# Substitutions in a nanobody against an ACT domain-containing protein

The target was an ACT domain-containing protein from Fibrobacterota.

Target sequence: MKIPQVSVFVSNRPGRLQAVCKSLADAGVNLLSLTLADSGEFGLIRLIVSDPEKAVDVLAKAGLSATITDVVACPVNAAIGGLAELLSTAVGSQQIDYMYAYPSTLNGSNIMILRFQDTEKAIEALEATHFKAISKEELLG

Starting nanobody, numbered sequentially along the chain: QLQLVESGGGLVQAGGSMRLSCAASRNFAIPLMGWHRQAPGKQRELVAKIYDGIAEYADSVKGRFTISRDNTKNTVYLQMNSLKVEDTAVYYCAAGTFERYEYYWGQGTQVTVSS

Structure prediction before any mutation:
């Protein structure tokens, strides 16, 4: 139920995102989702990739600080109000540190990636709902 | 929750030296540590930061200040030499982590340089 997100710490200089993407492509690591969070002082690139362990190794060899962060992938109804429905459950009572949309659907559902302060408790809350968390095997294949 | 605790501030005569310390509550997944300062009525500004063993300094402190980090103690230091009255400010420890894109901040320590 935990998804291994690759978190990359980048200095706030031009070309860092390009370097990350090129390093992964050269190593044959497929980039499935990307978001950038930037404060003007540094940035965090959050990646879902086909091979997270290889990605961390490749990025380290390129001089980039990267680690694995556990996240949760939640199916969300593609109809109007789908995310509101998810957040109206006990999942919405959990402390969410951040979230982002995954660009692909699964079985007709949109996918939200969520980082919770307490991942295990959030998974338990999700299991009490009809929103079954997407497994690593389902998401990454 | 990451906690940062500063120490070492106080009063010092111009031309003197002072060392600031900042201890982090954990010793992993803190790729960036640094120091910022804020003089009264001014915006907080970068003084020095250290990332992946590489130090970066504001132009106003180059050659006078040295940042260093002891990963075994979760501690970052700022050695301040040849202090000037314009160095008077509250000095804040900062940490950049993988959890969020904004710095974690310490409570600050006052440095006062008298002429």
């Amino acid at each position: 139920m935990k998804i291994p997100q690759v978190s990359v710490f980048v200095s706030n200089r031009p070309g860092r995102l390009q370097a990350v993407c090129k390093s992964l492509a050269d190593a044959g690591v497929n980039l499935l989702s990307l978001t950038l969070a930037d404060s003007g002082e540094f940035g965090l690139i959050r990646l879902i990739v086909s091979d997270p362990e290889k990605a961390v190794d490749v990025l380290a060899k390129a001089g980039l600080s990267a680690t694995i962060t556990d996240v949760v992938a939640c199916p969300v109804n593609a109809a109007i109000g789908g995310l509101a429905e998810l957040l109206s459950t006990a999942v919405g009572s959990q402390q969410i540190d951040y979230m982002y949309a995954y660009p692909s659907t699964l079985n007709g559902s949109n996918i939200m990636i969520l980082r919770f302060q307490d991942t295990e408790k959030a998974i338990e809350a999700l299991e009490a709902t009809h929103f079954k968390a997407i497994s690593k095997e389902e998401l990454l294949g | 929750q990451l906690q940062l605790v500063e120490s070492g501030g106080g009063l010092v005569q111009a031309g003197g030296s002072m060392r600031l310390s900042c201890a982090a509550s954990r010793n992993f997944a803190i790729p960036l540590m640094g120091w910022h300062r804020q003089a009264p009525g001014k915006q907080r500004e970068l003084v020095a930061k250290i990332y992946d063993g590489i130090a970066e300094y504001a132009d106003s402190v180059k050659g006078r200040f040295t940042i260093s980090r002891d990963n075994t103690k979760n501690t970052v230091y700022l050695q301040m030499n040849s202090l000037k009255v314009e160095d008077t400010a509250v000095y804040y420890c900062a940490a950049g982590t993988f959890e969020r894109y904004e710095y974690y901040w310490g409570q600050g320590t006052q440095v006062t340089v008298s002429s």

Every structure and binding outcome here was computed, and none was measured.

## Y103I

Y103I greatly weakened predicted binding. Tyr103, in the binder's CDR3 loop, had rested against target Glu41 and Phe42, whereas the mutant could not be placed reliably. A branched aliphatic side chain may have been a poor replacement for the flat ring.

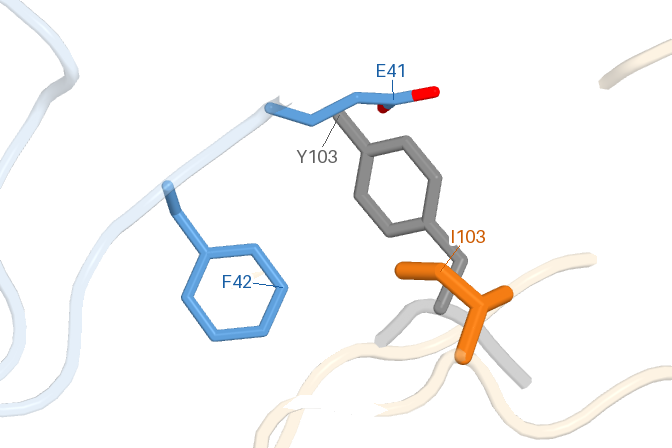
Y103I is shown with the old side chain in gray, the new one in orange, and target Glu41 and Phe42 in blue. Only one of the repeated predictions is pictured each time, with dashes for its possible hydrogen bonds; the text follows the consensus of the predictions, so the two can differ.

## T97V/Y103R

Compared with the parent sequence, T97V/Y103R showed a large loss of predicted affinity, and no dependable pose emerged. CDR3 Thr97 had only grazed target Phe9, Phe42 and Leu44. Losing the binder's Tyr103 ring again was a plausible cause, although neither substitution was tested alone.

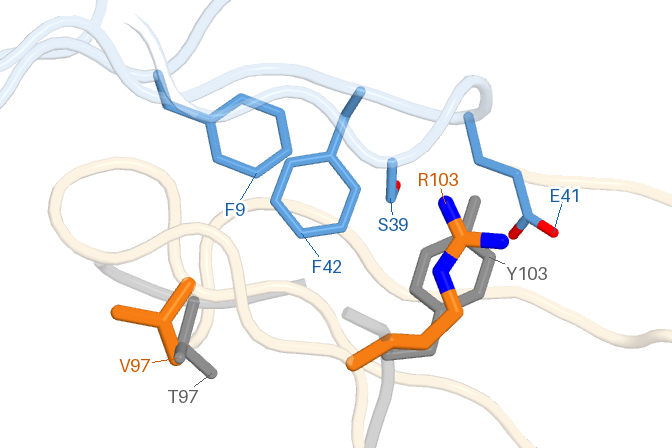
T97V/Y103R is laid onto the parent's pose beside target Phe9, Ser39, Glu41 and Phe42.

## G96V

Following G96V, the target was predicted to be bound better. CDR3 Gly96 had scarcely reached target Phe9 and Phe42, while valine packed against Phe42, probably filling space with nonpolar surface.

Elsewhere, binder Asp52 gained a hydrogen bond to target Ser65, and binder Tyr103 traded packing on target Glu41 for a hydrogen bond. Binder Tyr101 lost its backbone hydrogen bond to target Ser39, and binder Glu99 approached the like-charged target Asp97. This mutant became the parent sequence.

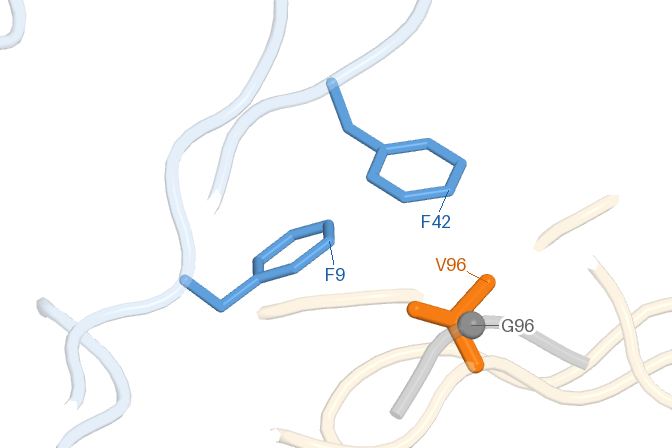
G96V is shown with target Phe9 and Phe42.

## P31V

P31V was a major predicted setback. Pro31, in CDR1, had lain against target Phe9, and the mutant's placement was uncertain. Since valine is also nonpolar, proline's shape or its restraint on the backbone may have mattered.

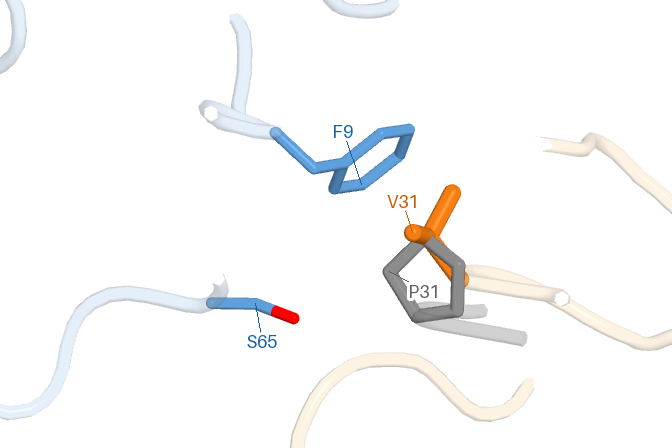
P31V is shown with target Phe9 and Ser65.

## L32I/R100P

L32I/R100P impaired modelled binding. CDR1 residue 32 still met target Phe9, but CDR3 Pro100 lost arginine's light contact with target Leu44 and Arg46. The pose shifted: binder Asp52 moved from target Ser65 to Ser11, and binder Val96 and Phe98 lost packing on target Phe42 and Val8, respectively. Either substitution could have caused the shift.

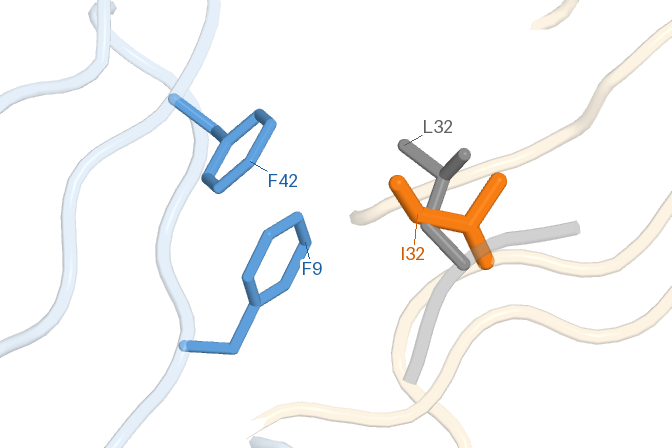
L32I is shown with target Phe9 and Phe42.

## F98Y/Y101H

Given F98Y/Y101H, binding was expected to improve. CDR3 Tyr98 covered the same target strand residues as phenylalanine (Ser7, Val8, Phe9, Ser65, Ala66 and Thr67) and added hydrogen bonds to the backbone of Ser65 and Ala66. Binder His101 kept tyrosine's contacts with target Ala37, Ser39 and Leu44, but not Phe42. This comparison could not apportion the gain, and both substitutions were carried forward.

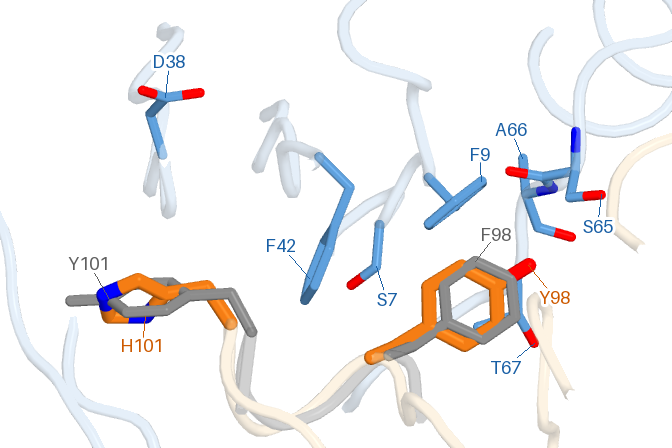
F98Y/Y101H is shown with target Ser7, Phe9, Asp38, Phe42 and Ser65 to Thr67.

## Y98T

Y98T weakened predicted binding. Threonine packed against target Ser7 and Thr67 and hydrogen-bonded to the latter, but gave up Val8, Phe9, Ser65 and Ala66. Hydrogen bonds from binder Asp52 and Glu99 to target Ser65 and Arg46 also disappeared. Threonine seemed too short to span these strands.

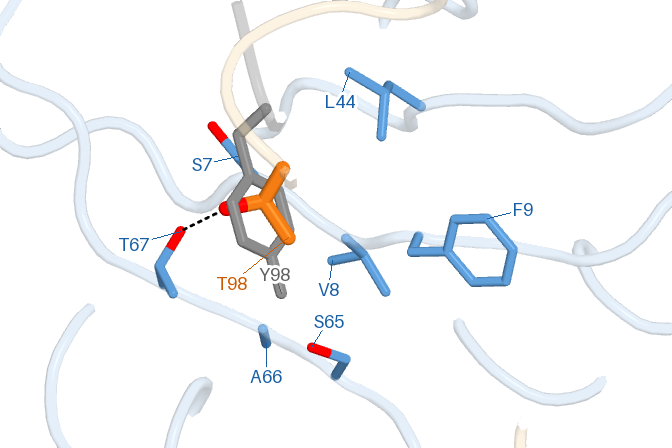
Y98T is shown with target Ser7 to Phe9 and Ser65 to Thr67.

## P31L/I54V

Relative to the parent sequence, P31L/I54V showed a steep loss of computed affinity and gave no trustworthy pose. CDR2 Ile54 had only brushed target Arg13, so suspicion fell on removing binder Pro31 from target Phe9. That agreed with P31V, without clearing I54V.

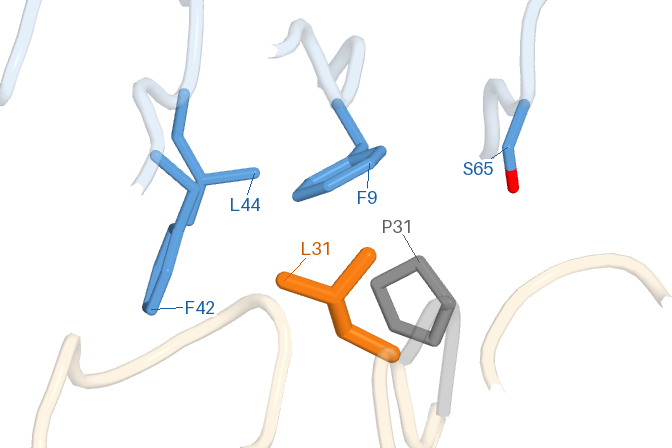
P31L is shown with target Phe9, Phe42, Leu44 and Ser65.

## Y51I/Y98F

After Y51I/Y98F, the target was predicted to be bound far worse. CDR2 Tyr51 had contacted target Phe9 and Ser11, while isoleucine reached only Phe9. Binder Phe98 kept the ring's packing but lost the hydrogen bonds to the target backbone. On this evidence alone, either loss could have been responsible.

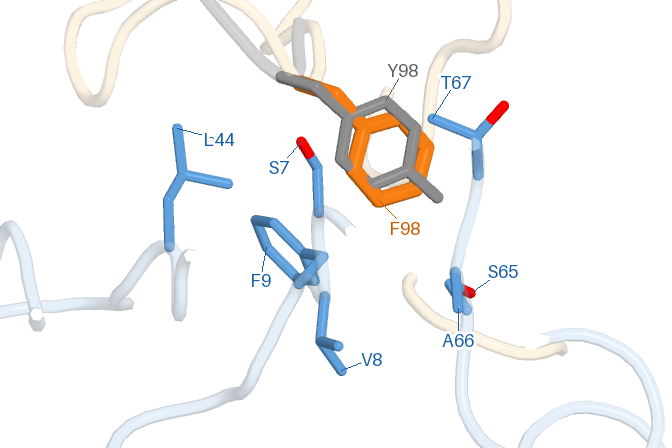
Y98F is shown with target Ser7 to Phe9 and Ser65 to Thr67.

## Y51G/Y98R

Y51G/Y98R amounted to a severe setback in the predictions, with no credible pose. Both binder tyrosines had leaned on target Phe9. Glycine has no side chain and arginine is flexible and charged, so the pair probably dismantled the aromatic packing there.

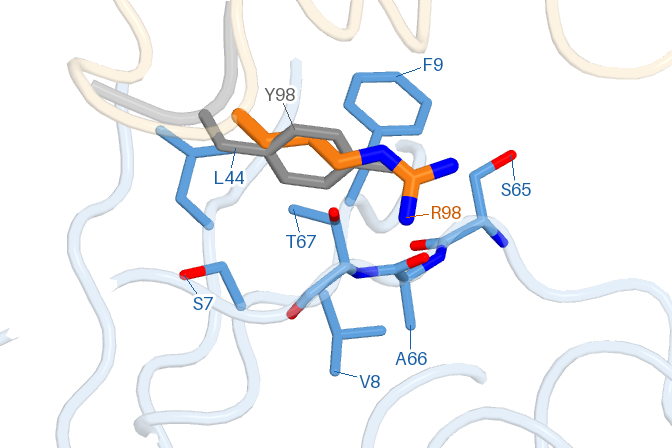
Y98R is laid onto the parent's pose beside target Ser7 to Phe9 and Ser65 to Thr67.

## Y98F

Y98F alone left predicted binding about the same. Phenylalanine preserved the packing, so the hydrogen bonds to the backbone of target Ser65 and Ala66 appeared dispensable. This clarified two earlier pairs: Y51I probably drove the loss in Y51I/Y98F, and Y101H the gain in F98Y/Y101H. The parent sequence kept Tyr98.

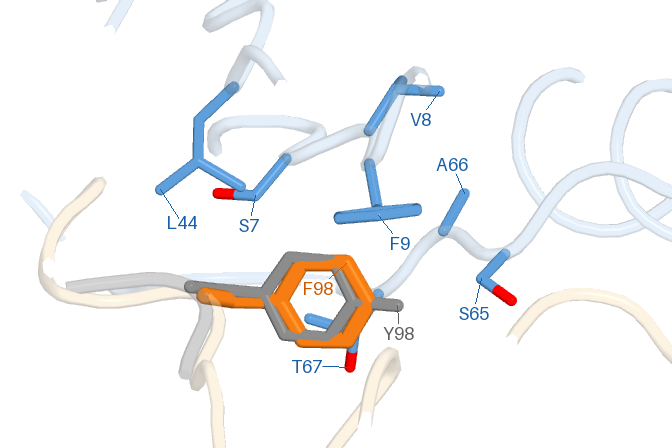
Y98F is shown with target Ser7 to Phe9, Leu44 and Ser65 to Thr67.

## V96T/R100S

With V96T/R100S, binding was expected to diminish. Binder Val96 had packed against target Phe9 and Phe42, but threonine retained only Phe42. Binder residue 100 remained marginal, while His101 exchanged packing on target Leu44 for a backbone hydrogen bond to target Ser39. A hydroxyl beside the phenylalanines may have been unfavorable, though V96T was not isolated.

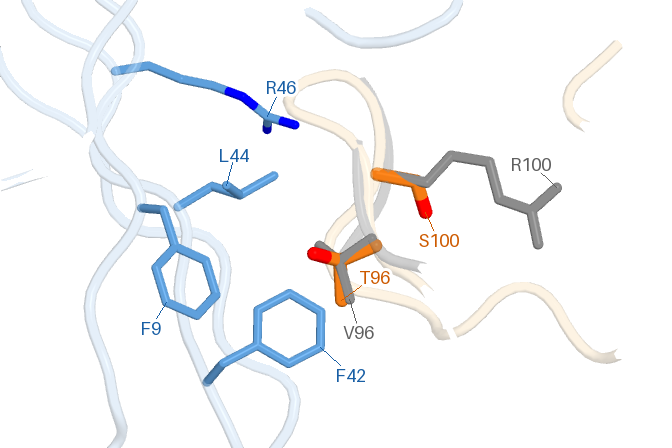
V96T/R100S is shown with target Phe9, Phe42, Leu44 and Arg46.

## H101W

H101W weakened computed binding. Tryptophan kept target Ala37 and Ser39 but swapped Leu44 for Phe42, against which binder Tyr103 no longer packed. The bulky ring may have crowded its neighbor, at a cost exceeding any benefit from a new salt bridge between binder Lys49 and target Glu41.

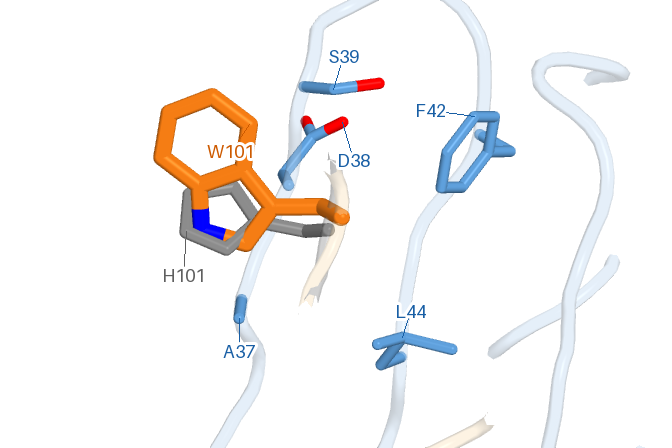
H101W is shown with target Ala37 to Ser39, Phe42 and Leu44.

## E102Y

Against the parent sequence, E102Y showed essentially no change in predicted affinity. Both side chains at this CDR3 position merely skimmed target Phe42. Binder Arg100 gained a salt bridge to target Asp97 without evident benefit, and the substitution was not kept.

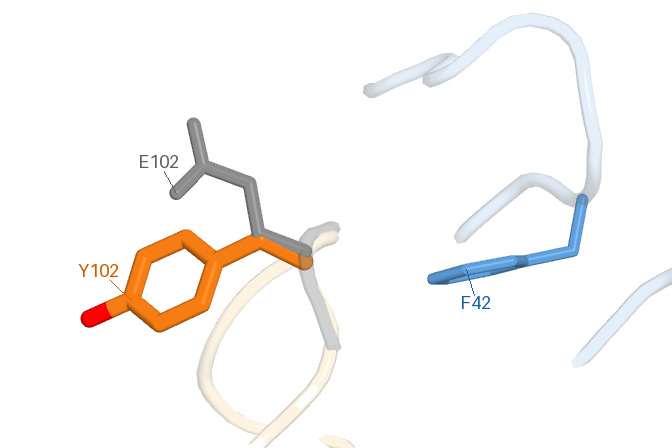
E102Y is shown with target Phe42.

## D52N/E102T

Following D52N/E102T, the target was predicted to be bound about as well as before. CDR2 Asn52 lost aspartate's salt bridge to target Arg16 but kept the hydrogen bond to Ser65 and added one to the Gly63 backbone, perhaps compensating. Binder residue 102 stayed peripheral, and the parent sequence was retained.

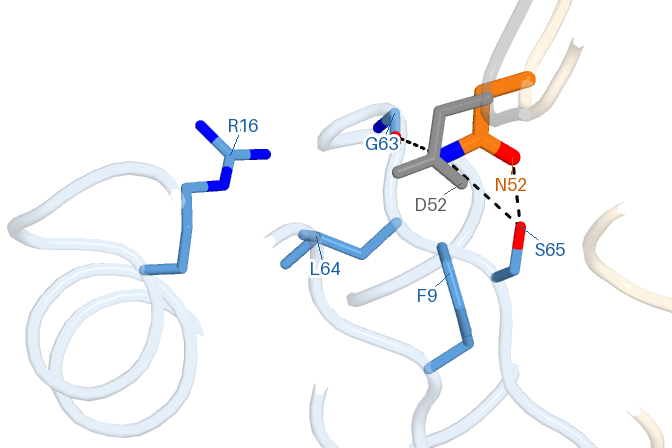
D52N is shown with target Phe9, Arg16 and Gly63 to Ser65.

## D52E/H101P

D52E/H101P was a predicted improvement. Binder Glu52 kept the salt bridge to target Arg16 but lost the hydrogen bond to Ser65. Binder Pro101 retained histidine's contacts, added target Asp38 and Phe42, and hydrogen-bonded through its backbone to Ser39. Binder Lys49 also paired with target Glu41.

Compact, rigid proline may have settled CDR3 against this surface, although its effect was not separated from that of D52E. Both entered the parent sequence.

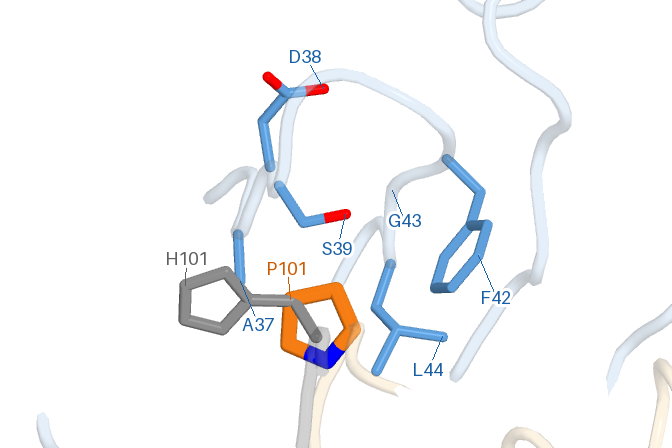
H101P is shown with target Ala37 to Ser39 and Phe42 to Leu44.

## Y51Q/P101M

Y51Q/P101M sharply impaired modelled binding. Binder Gln51 held target Phe9 but lost Ser11, as isoleucine had. Binder Met101 added packing on target Gly43 but lost the backbone hydrogen bond to Ser39. Removing the tyrosine ring, the proline's rigidity, or both could have explained the drop.

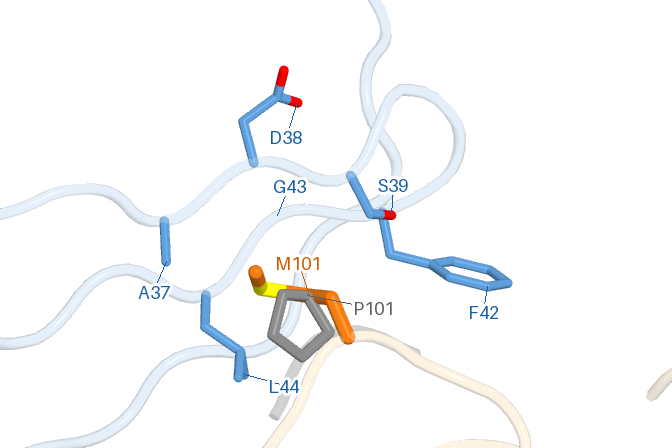
P101M is shown with target Ala37 to Ser39 and Phe42 to Leu44.

## G96V/F98Y/D52E/Y101P

The best design overall carried these substitutions relative to the start. It ranked far above the starting nanobody, and its interface was predicted with confidence.

Final sequence: QLQLVESGGGLVQAGGSMRLSCAASRNFAIPLMGWHRQAPGKQRELVAKIYEGIAEYADSVKGRFTISRDNTKNTVYLQMNSLKVEDTAVYYCAAVTYERPEYYWGQGTQVTVSS

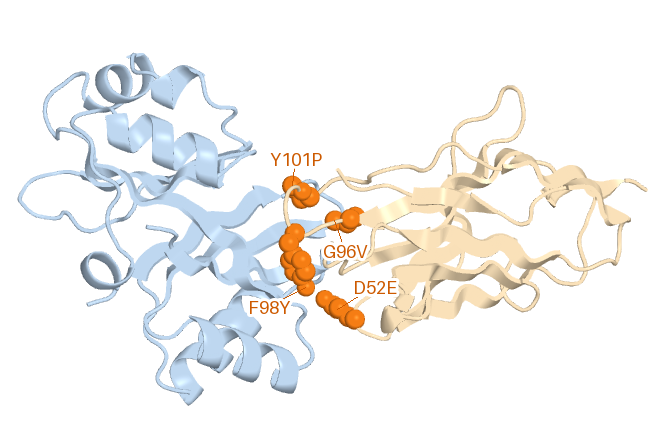
The final complex is shown with the target in pale blue, the binder in pale orange, and side chains differing from the start as orange spheres.

The predictions favored a binder that surrounded target Phe9 and Phe42 with rings and nonpolar side chains. On the binder, the clearest evidence supported valine at 96, tyrosine at 51 and 103, proline at 31, and either tyrosine or phenylalanine at 98. Binder Leu32 also packed there. Paired substitutions suggested a compact ring at 101, with proline in the best design.

At the polar edge, binder Lys49, Glu52 and Glu99 formed salt bridges with target Glu41, Arg16 and Arg115, respectively, although gaining a salt bridge did not reliably help. Binder positions 52 and 102 tolerated the changes tried.

The predictions argued against replacing binder Pro31, Tyr51 or Tyr103, shortening residue 98, putting tryptophan at 101 and, less certainly, making residue 96 polar.